# Side-chain replacements in a minibinder against a Finegoldia Fur family regulator

The target is a Fur family transcriptional regulator from Finegoldia.

Target sequence: MKNEVLLKNGLKITKARKLIISILEKEEDPISAEDLYEIFKKKENSNLSTIYRNLKILKSKEIVEVVCEIDGISYYRLKGKKHKHSIICESCGKIIPIDHCPVEKIEMDLEDKTGFKIDSHNLEFRGICPDCQKKNETK

Starting binder sequence: MRHLLFRAERLWRAVVRAYNRLLRDKSSRRLRRAYEQAVHRFVQLSRRIIRLDPKYKPMFKEYIKQIVAQAQRLQQ

Predicted complex (target, then binder):
């Protein structure tokens, strides 16, 4: 999988690139280069500049993407990775991530029954958070 | 320190307001600039608070996760 992605895009297969992709596969949220480095250095000897250089290369080959830039800091994820499901408060805008996909079990059952390989789904929840419920109670 | 935390809360509410406006009109360059400005002001103050007292770093990391989630939703 990781080797195939790198070769398909004309990139040499290196331990650093494979580890970066592995970390981004496991992370549920987009992460900064500094956060990636903190995870990376637990497994391989390196420095932050090596992380930046490889992220630049992987981005140029559309293997990773920048989700957003917050005050000059870019946050990265694998291109095409499914986003995390969330609940949004319609009153205050608080977004709470769902720790695990509630649809995953349903998808597995459907794949068993139909023989389809399910590539994607879309599930979002909206509501009123407890804090905003309390404000409405005082009206 | 209480003054700074109160200001951070006000700036966060400004982020949420700008986000909700931009969600309703994602193509607006003006609303996107306003959102980015609100985020910038909040992040700058959070850095100042963390520099003065590092125990607040985990709290502001949770706010950063919320901003990342906002950005992802704006792409849909």
């Amino acid at each position: 999988m990781k080797n195939e992605v790198l070769l398909k895009n004309g990139l040499k297969i290196t331990k650093a690139r494979k580890l970066i992709i592995s970390i981004l596969e496991k992370e549920e949220d987009p992460i900064s280069a500094e956060d990636l480095y903190e995870i990376f250095k637990k497994k391989e000897n390196s420095n932050l500049s090596t992380i930046y250089r490889n992220l630049k290369i992987l981005k140029s080959k559309e293997i990773v993407e920048v989700v957003c830039e917050i005050d000059g800091i870019s946050y990265y994820r694998l291109k095409g990775k499914k986003h995390k499901h969330s609940i949004i408060c319609e009153s205050c805008g608080k977004i709470i991530p769902i720790d695990h996909c509630p649809v995953e079990k349903i998808e597995m059952d459907l794949e068993d029954k139909t023989g389809f390989k399910i590539d994607s789904h879309n599930l979002e929840f909206r509501g009123i958070c407890p804090d905003c419920q309390k404000k409405n109670e005082t009206k | 320190m209480r003054h700074l935390l109160f200001r951070a809360e006000r700036l966060w509410r400004a982020v949420v307001r700008a986000y909700n406006r931009l969600l309703r009109d994602k193509s607006s360059r003006r609303l996107r600039r306003a959102y980015e400005q609100a985020v910038h002001r909040f992040v700058q103050l959070s850095r100042r608070i963390i520099r003065l007292d590092p125990k607040y770093k985990p709290m502001f990391k949770e706010y950063i996760k919320q901003i990342v989630a906002q950005a992802q939703r704006l792409q849909q």

All structures and outcomes described here are computed predictions, and none has been tested in the laboratory.

## Design 1: Ala71Gly

Ala71Gly, in the binder's third helix, is predicted to be damaging. The alanine methyl group rests against target Cys68, whereas the glycine variant cannot be placed on the target with confidence. Glycine removes that methyl and tends to loosen helices, so either effect could be responsible. The starting sequence remains the current lead.

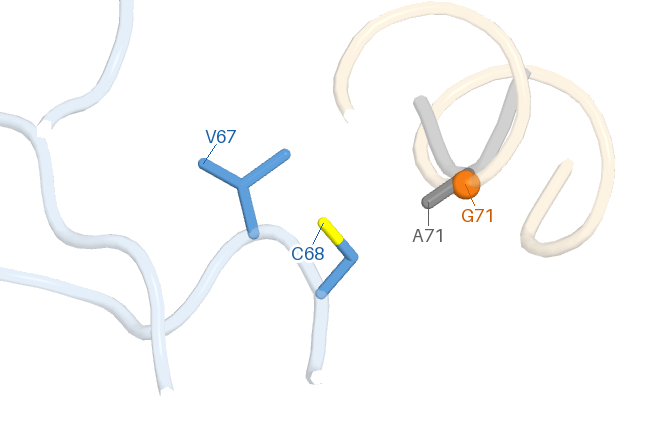
Ala71Gly beside target Val67 and Cys68, with the old side chain in gray, the new one in orange and target residues in blue. In every panel, a dashed line is a polar contact in that particular model; the text follows the consensus of the predictions, so the two can differ.

## Design 2: Ala69Ser

Ala69Ser, also in helix 3, leaves predicted binding unchanged. Alanine touches target Ile95, while the more polar serine finds no consistent partner. This small nonpolar contact seems dispensable, but serine offers no advantage, and the current lead keeps alanine.

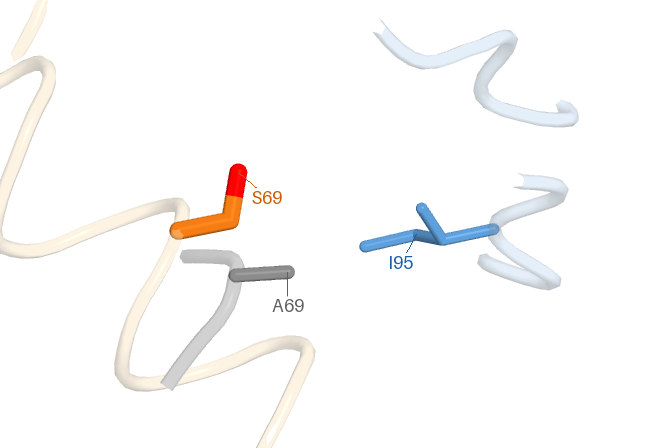
Ala69Ser near target Ile95.

## Design 3: Val43Glu

With Val43Glu in helix 2, predicted binding is reduced. Valine lies against target Asp71, and the glutamate variant yields no reliable model of the complex. A plausible reason is repulsion, since the replacement would bring one negative charge up against another. Valine stays.

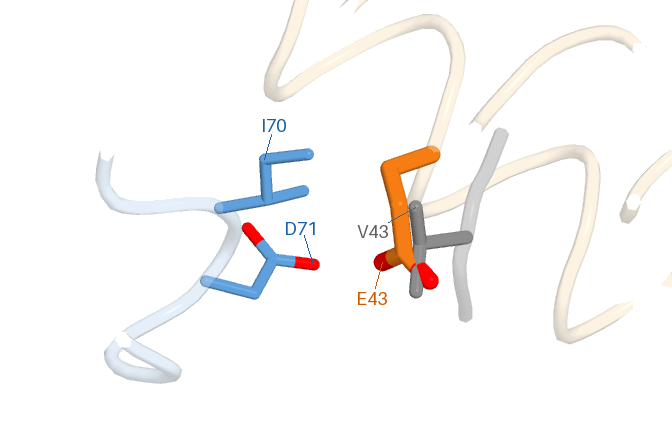
Val43Glu with target Ile70 and Asp71.

## Design 4: Val39Phe

Val39Phe, in helix 2, is predicted to be tolerated. Valine only grazes target Ile70, and even the larger ring merely brushes target Glu69 and Ile70. Elsewhere, binder Gln72 gains a hydrogen bond to target Arg77, binder His40 loses one to target Asp71, and binder Arg24 approaches the similarly charged target Arg126. These shifts may offset one another, and the replacement is not kept.

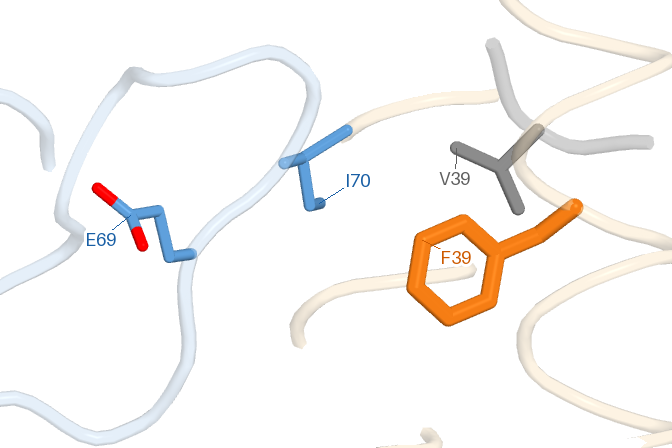
Val39Phe alongside target Glu69 and Ile70.

## Design 5: Val16Ile, Arg47His and Gln66Lys

Val16Ile, Arg47His and Gln66Lys, one in each helix, together leave predicted binding unchanged. Isoleucine preserves valine's contact with target Gly93. Histidine gives up arginine's salt bridge to target Asp71, and lysine trades glutamine's contact with target Ile95 for a loose approach to target Cys92, Gly93 and Ile95. The salt bridge appears not to be essential in this combination, although the individual effects cannot be separated. None of the three is carried forward.

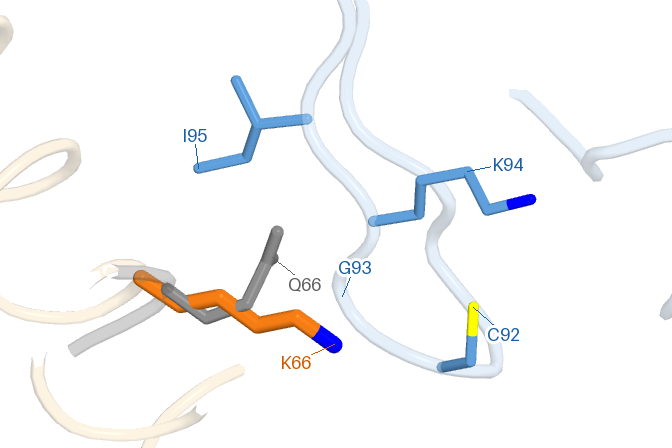
Gln66Lys near target Cys92, Gly93, Lys94 and Ile95.

## Design 6: Ala71Lys

Ala71Lys, in helix 3, is predicted to be strongly advantageous. Alanine reaches only target Cys68. Lysine keeps that contact, extends along target Glu69 and Ile70, and forms a hydrogen bond to the backbone of target Glu69.

Lysine is more than a charge: its chain of methylene groups can cover nonpolar surface while its amino tip donates a hydrogen bond. That combination probably suits this target strand. This design becomes the current lead.

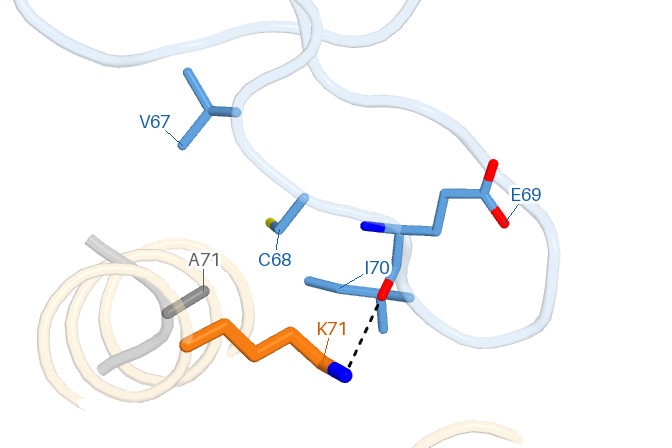
Ala71Lys beside target Val67, Cys68, Glu69 and Ile70.

## Design 7: Gln72Met

Predicted binding is improved by Gln72Met, at the next position along helix 3. In the current lead, glutamine contacts target Val67, while methionine contacts both Val67 and Pro30 of the target. A flexible hydrophobic side chain is likely a better match than an amide for these nonpolar partners. Binder Arg73 also loses its packing against target Ile88 and Glu124 and moves away from the positive target Arg126. Met72 joins Lys71 in the current lead.

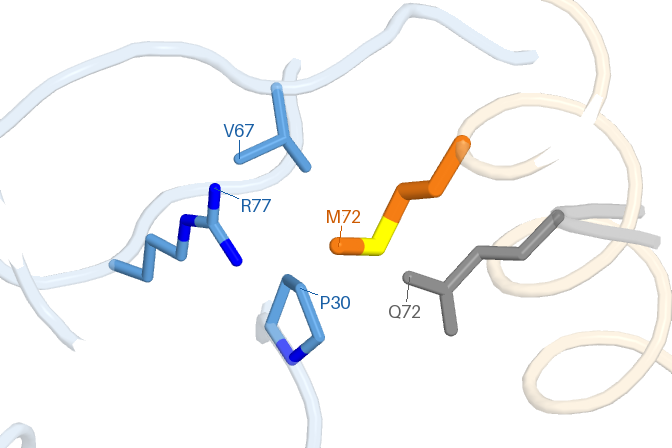
Gln72Met with target Pro30, Val67 and Arg77.

## Design 8: Val39Leu

Val39Leu, in helix 2, is predicted to be damaging. Valine's glancing contact with target Ile70 disappears, and leucine makes no lasting contact of its own. Binder Ile64 now meets target Ile70, while binder Lys61 loses a salt bridge to target Asp35. The contacts do not clearly explain the result, and neither does size, since the larger phenylalanine is tolerated in the starting sequence. The current lead retains valine.

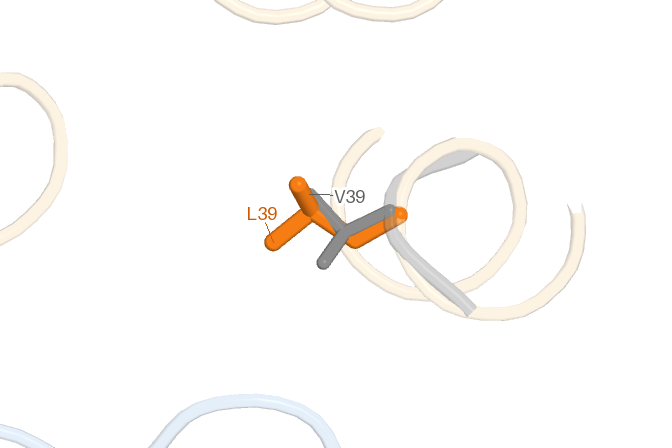
Val39Leu, with the old binder laid onto the new pose and no target residue close enough to draw.

## Design 9: Arg73Ile

Arg73Ile, in helix 3, makes no appreciable difference to predicted binding. Arginine forms a salt bridge with target Glu124, whereas isoleucine settles against target Ile88 and Ile95. The hydrophobic contacts may roughly repay the lost charge pair. The current lead is unchanged.

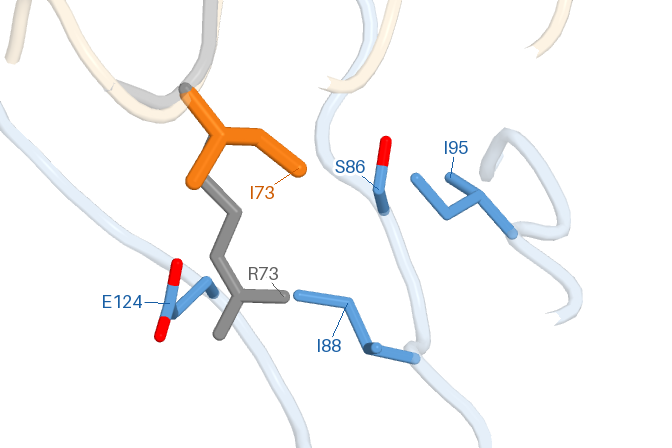
Arg73Ile among target Ser86, Ile88, Ile95 and Glu124, with the old binder laid onto the new pose.

## Design 10: Ile64Trp

With Ile64Trp in helix 3, predicted binding is sharply reduced. Isoleucine sits against the ring of target Tyr75, but tryptophan only skims that residue and target Ile70. A larger hydrophobic group helps only where it fits, and the broad, rigid indole probably cannot seat itself here. Isoleucine stays.

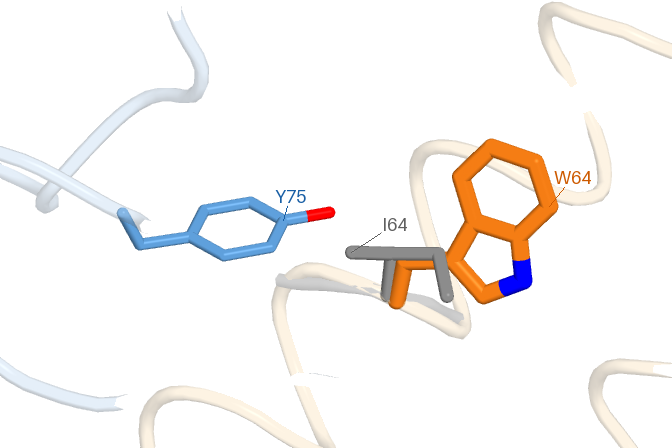
Ile64Trp beside target Tyr75, with the old binder laid onto the new pose.

## Design 11: Gln66Leu

Gln66Leu, in helix 3, is predicted to be tolerated. In the current lead, glutamine lightly touches target Gly93 and Ile95, and leucine is similarly loose against target Lys94 and Ile95. Binder Arg73 also regains packing against target Glu124. Neither side chain at position 66 is closely engaged, which may be why polarity matters little. This design is not adopted.

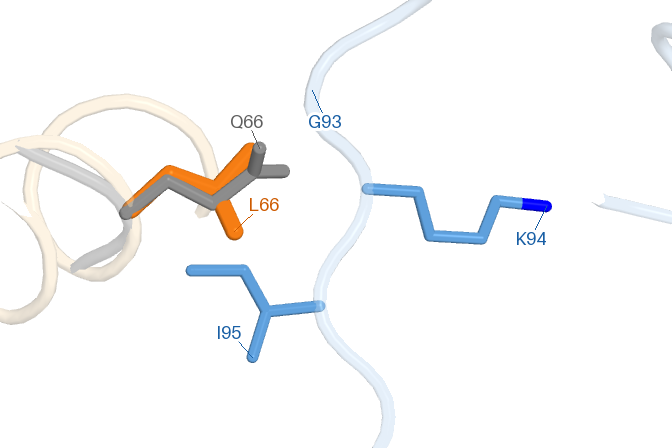
Gln66Leu near target Gly93, Lys94 and Ile95, with the old binder laid onto the new pose.

## Design 12: Tyr19Phe, Gln66Leu and Arg73Ile

Combining Tyr19Phe in helix 1 with Gln66Leu and Arg73Ile in helix 3 is predicted to be advantageous. Tyrosine has no stable target partner in the current lead, whereas phenylalanine, lacking the hydroxyl, rests on target Ile88. Leucine makes firmer contact with target Ile95 than glutamine does. Isoleucine exchanges arginine's salt bridge for packing against target Ile88 and Glu124, and binder Asn20 gains a hydrogen bond to the backbone of target Glu90.

The three side chains plausibly form a shared hydrophobic face over the target's two isoleucines. Gln66Leu and Arg73Ile are each neutral alone, but Tyr19Phe is not tested separately, so the gain cannot be assigned to any one replacement. All three enter the current lead.

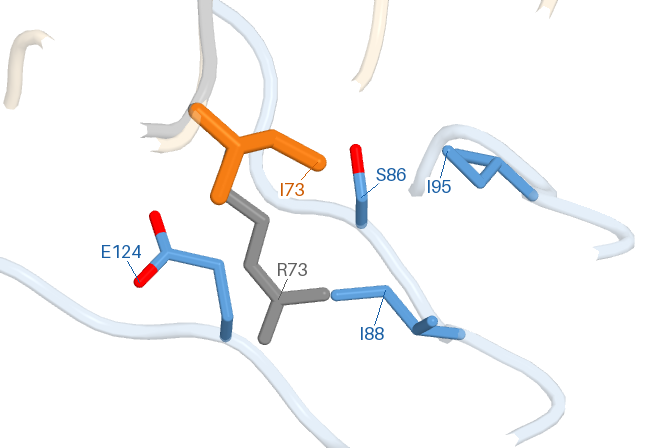
Arg73Ile with target Ser86, Ile88, Ile95 and Glu124, the old binder being laid onto the new pose.

## Design 13: Lys71Trp

Lys71Trp, in helix 3, reduces predicted binding. Tryptophan still touches target Cys68 but lacks lysine's contact with target Ile70 and its hydrogen bond to the backbone of target Glu69. Elsewhere, binder Arg47 gains a hydrogen bond to the backbone of target Asp71, and binder Lys65 leaves target Asp29. Taken with glycine and alanine, this suggests that the position rewards flexible reach and a well-placed donor more than bulk. Lysine is retained.

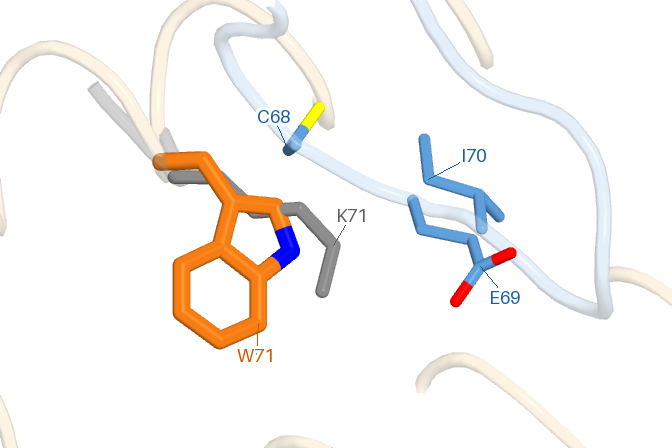
Lys71Trp beside target Cys68, Glu69 and Ile70.

## Design 14: Val16Phe

Val16Phe, in helix 1, is predicted to be damaging. Valine sits against target Cys92 and Gly93, while phenylalanine spreads across the target loop from Glu90 to Gly93. However, binder Trp12 and Asn20 lose their hydrogen bonds to that loop's backbone, and binder Leu66 parts from target Ile95. The ring may act as a wedge, gaining contacts at its neighbours' expense, which would fit the tolerance of the smaller isoleucine in design 5. Valine stays.

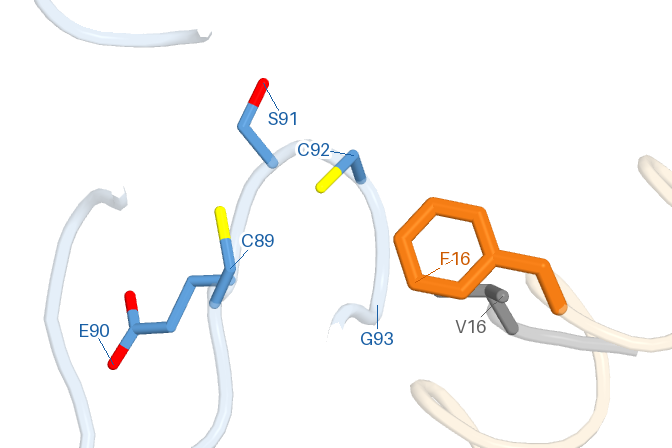
Val16Phe alongside target residues Cys89 through Gly93.

## Design 15: Arg24Tyr

Predicted binding is unchanged by Arg24Tyr in helix 1. Arginine lies against target Arg126, putting two positive charges close together. Tyrosine keeps the contact, removes the like-charge pairing and adds a hydrogen bond to the same residue. This looks favorable, and the contacts do not explain the lack of a gain. The current lead keeps arginine.

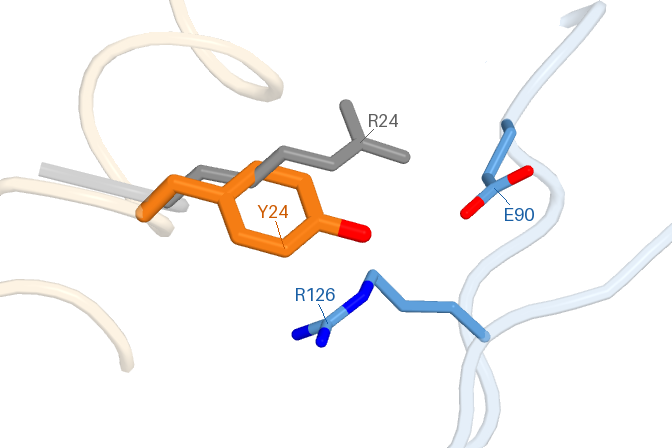
Arg24Tyr with target Glu90 and Arg126.

## Design 16: Gln44Tyr

Gln44Tyr, in helix 2, is predicted to be tolerated. Glutamine hydrogen-bonds to target Asp71 in the starting complex but only brushes it in the current lead, and tyrosine finds no regular partner. There is probably little left to lose here. The replacement is not carried forward.

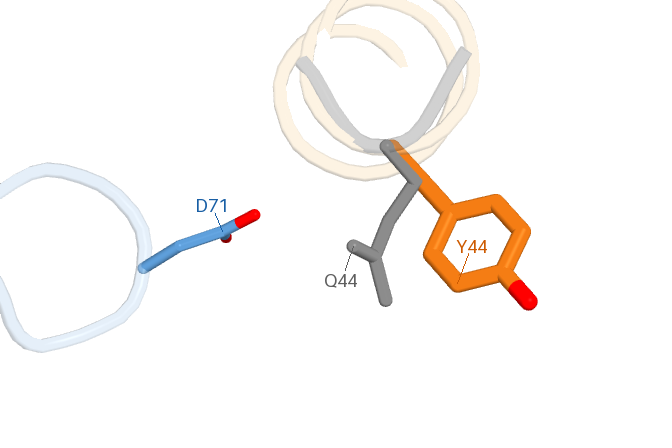
Gln44Tyr near target Asp71.

## Design 17: Lys61Gln

Lys61Gln, in helix 3, leaves predicted binding about the same. Lysine's salt bridge with target Asp35 gives way to a faint contact from glutamine. Salt bridges often contribute little overall because both charges also interact well with water, which may be the case here. The current lead stands.

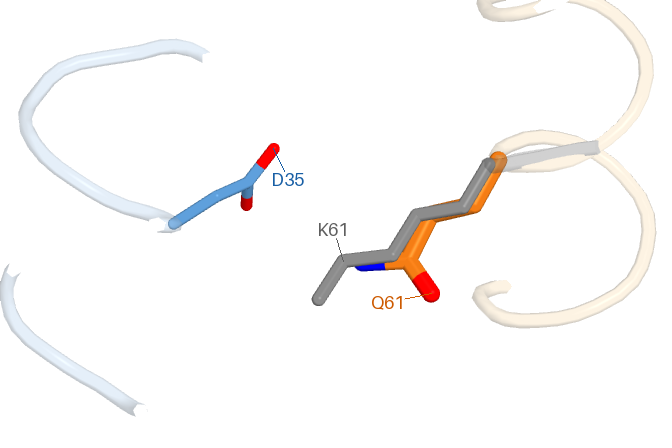
Lys61Gln beside target Asp35.

## The final design

The best design overall is design 12, which carries Tyr19Phe, Gln66Leu, Ala71Lys, Gln72Met and Arg73Ile. Its predicted binding is greatly improved over the start, and its interface is modelled with confidence.

Final binder sequence: MRHLLFRAERLWRAVVRAFNRLLRDKSSRRLRRAYEQAVHRFVQLSRRIIRLDPKYKPMFKEYIKLIVAQKMILQQ

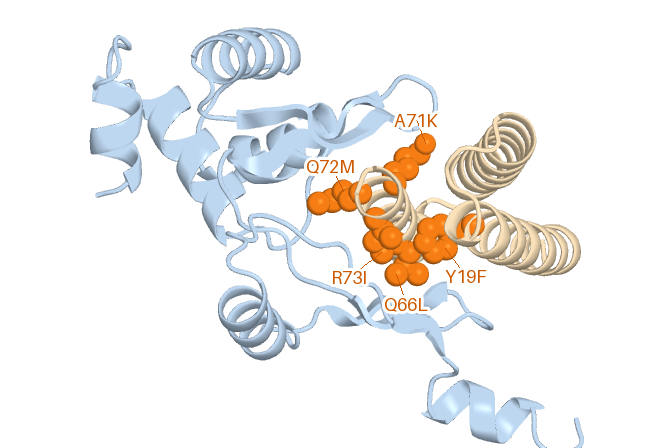
The whole final complex, with the target in pale blue, the binder in pale orange and side chains that differ from the start as orange spheres.

## What this target wants from a binder

The predictions favor a third helix that fits closely against the target's Val67 to Ile70 strand and nearby Pro30 and Tyr75. Binder position 71 does best with lysine, which lies along the strand and hydrogen-bonds to its backbone. Position 72 prefers methionine to glutamine, and position 64 strongly prefers isoleucine to tryptophan. Binder Ile67 and Val68 complete this nonpolar face, although neither is varied.

At a second patch, around target Ile88 and Ile95, the predictions favor binder Phe19, Leu66 and Ile73 as a hydrophobic set. Beside it, a modest aliphatic side chain at binder position 16 appears to leave room for binder Trp12 and Asn20 to reach the backbone of the target's Glu90 to Gly93 loop. The salt bridges from binder positions 47, 61 and 73 seem less important, since each is lost in a design whose predicted binding holds steady.

On the binder, the predictions argue against glycine or tryptophan at 71, large rings at 16 and 64, glutamate at 43 facing target Asp71 and, for unclear reasons, leucine at 39. Overall they favor side chains that fit the target's surface while preserving the contacts of their neighbours.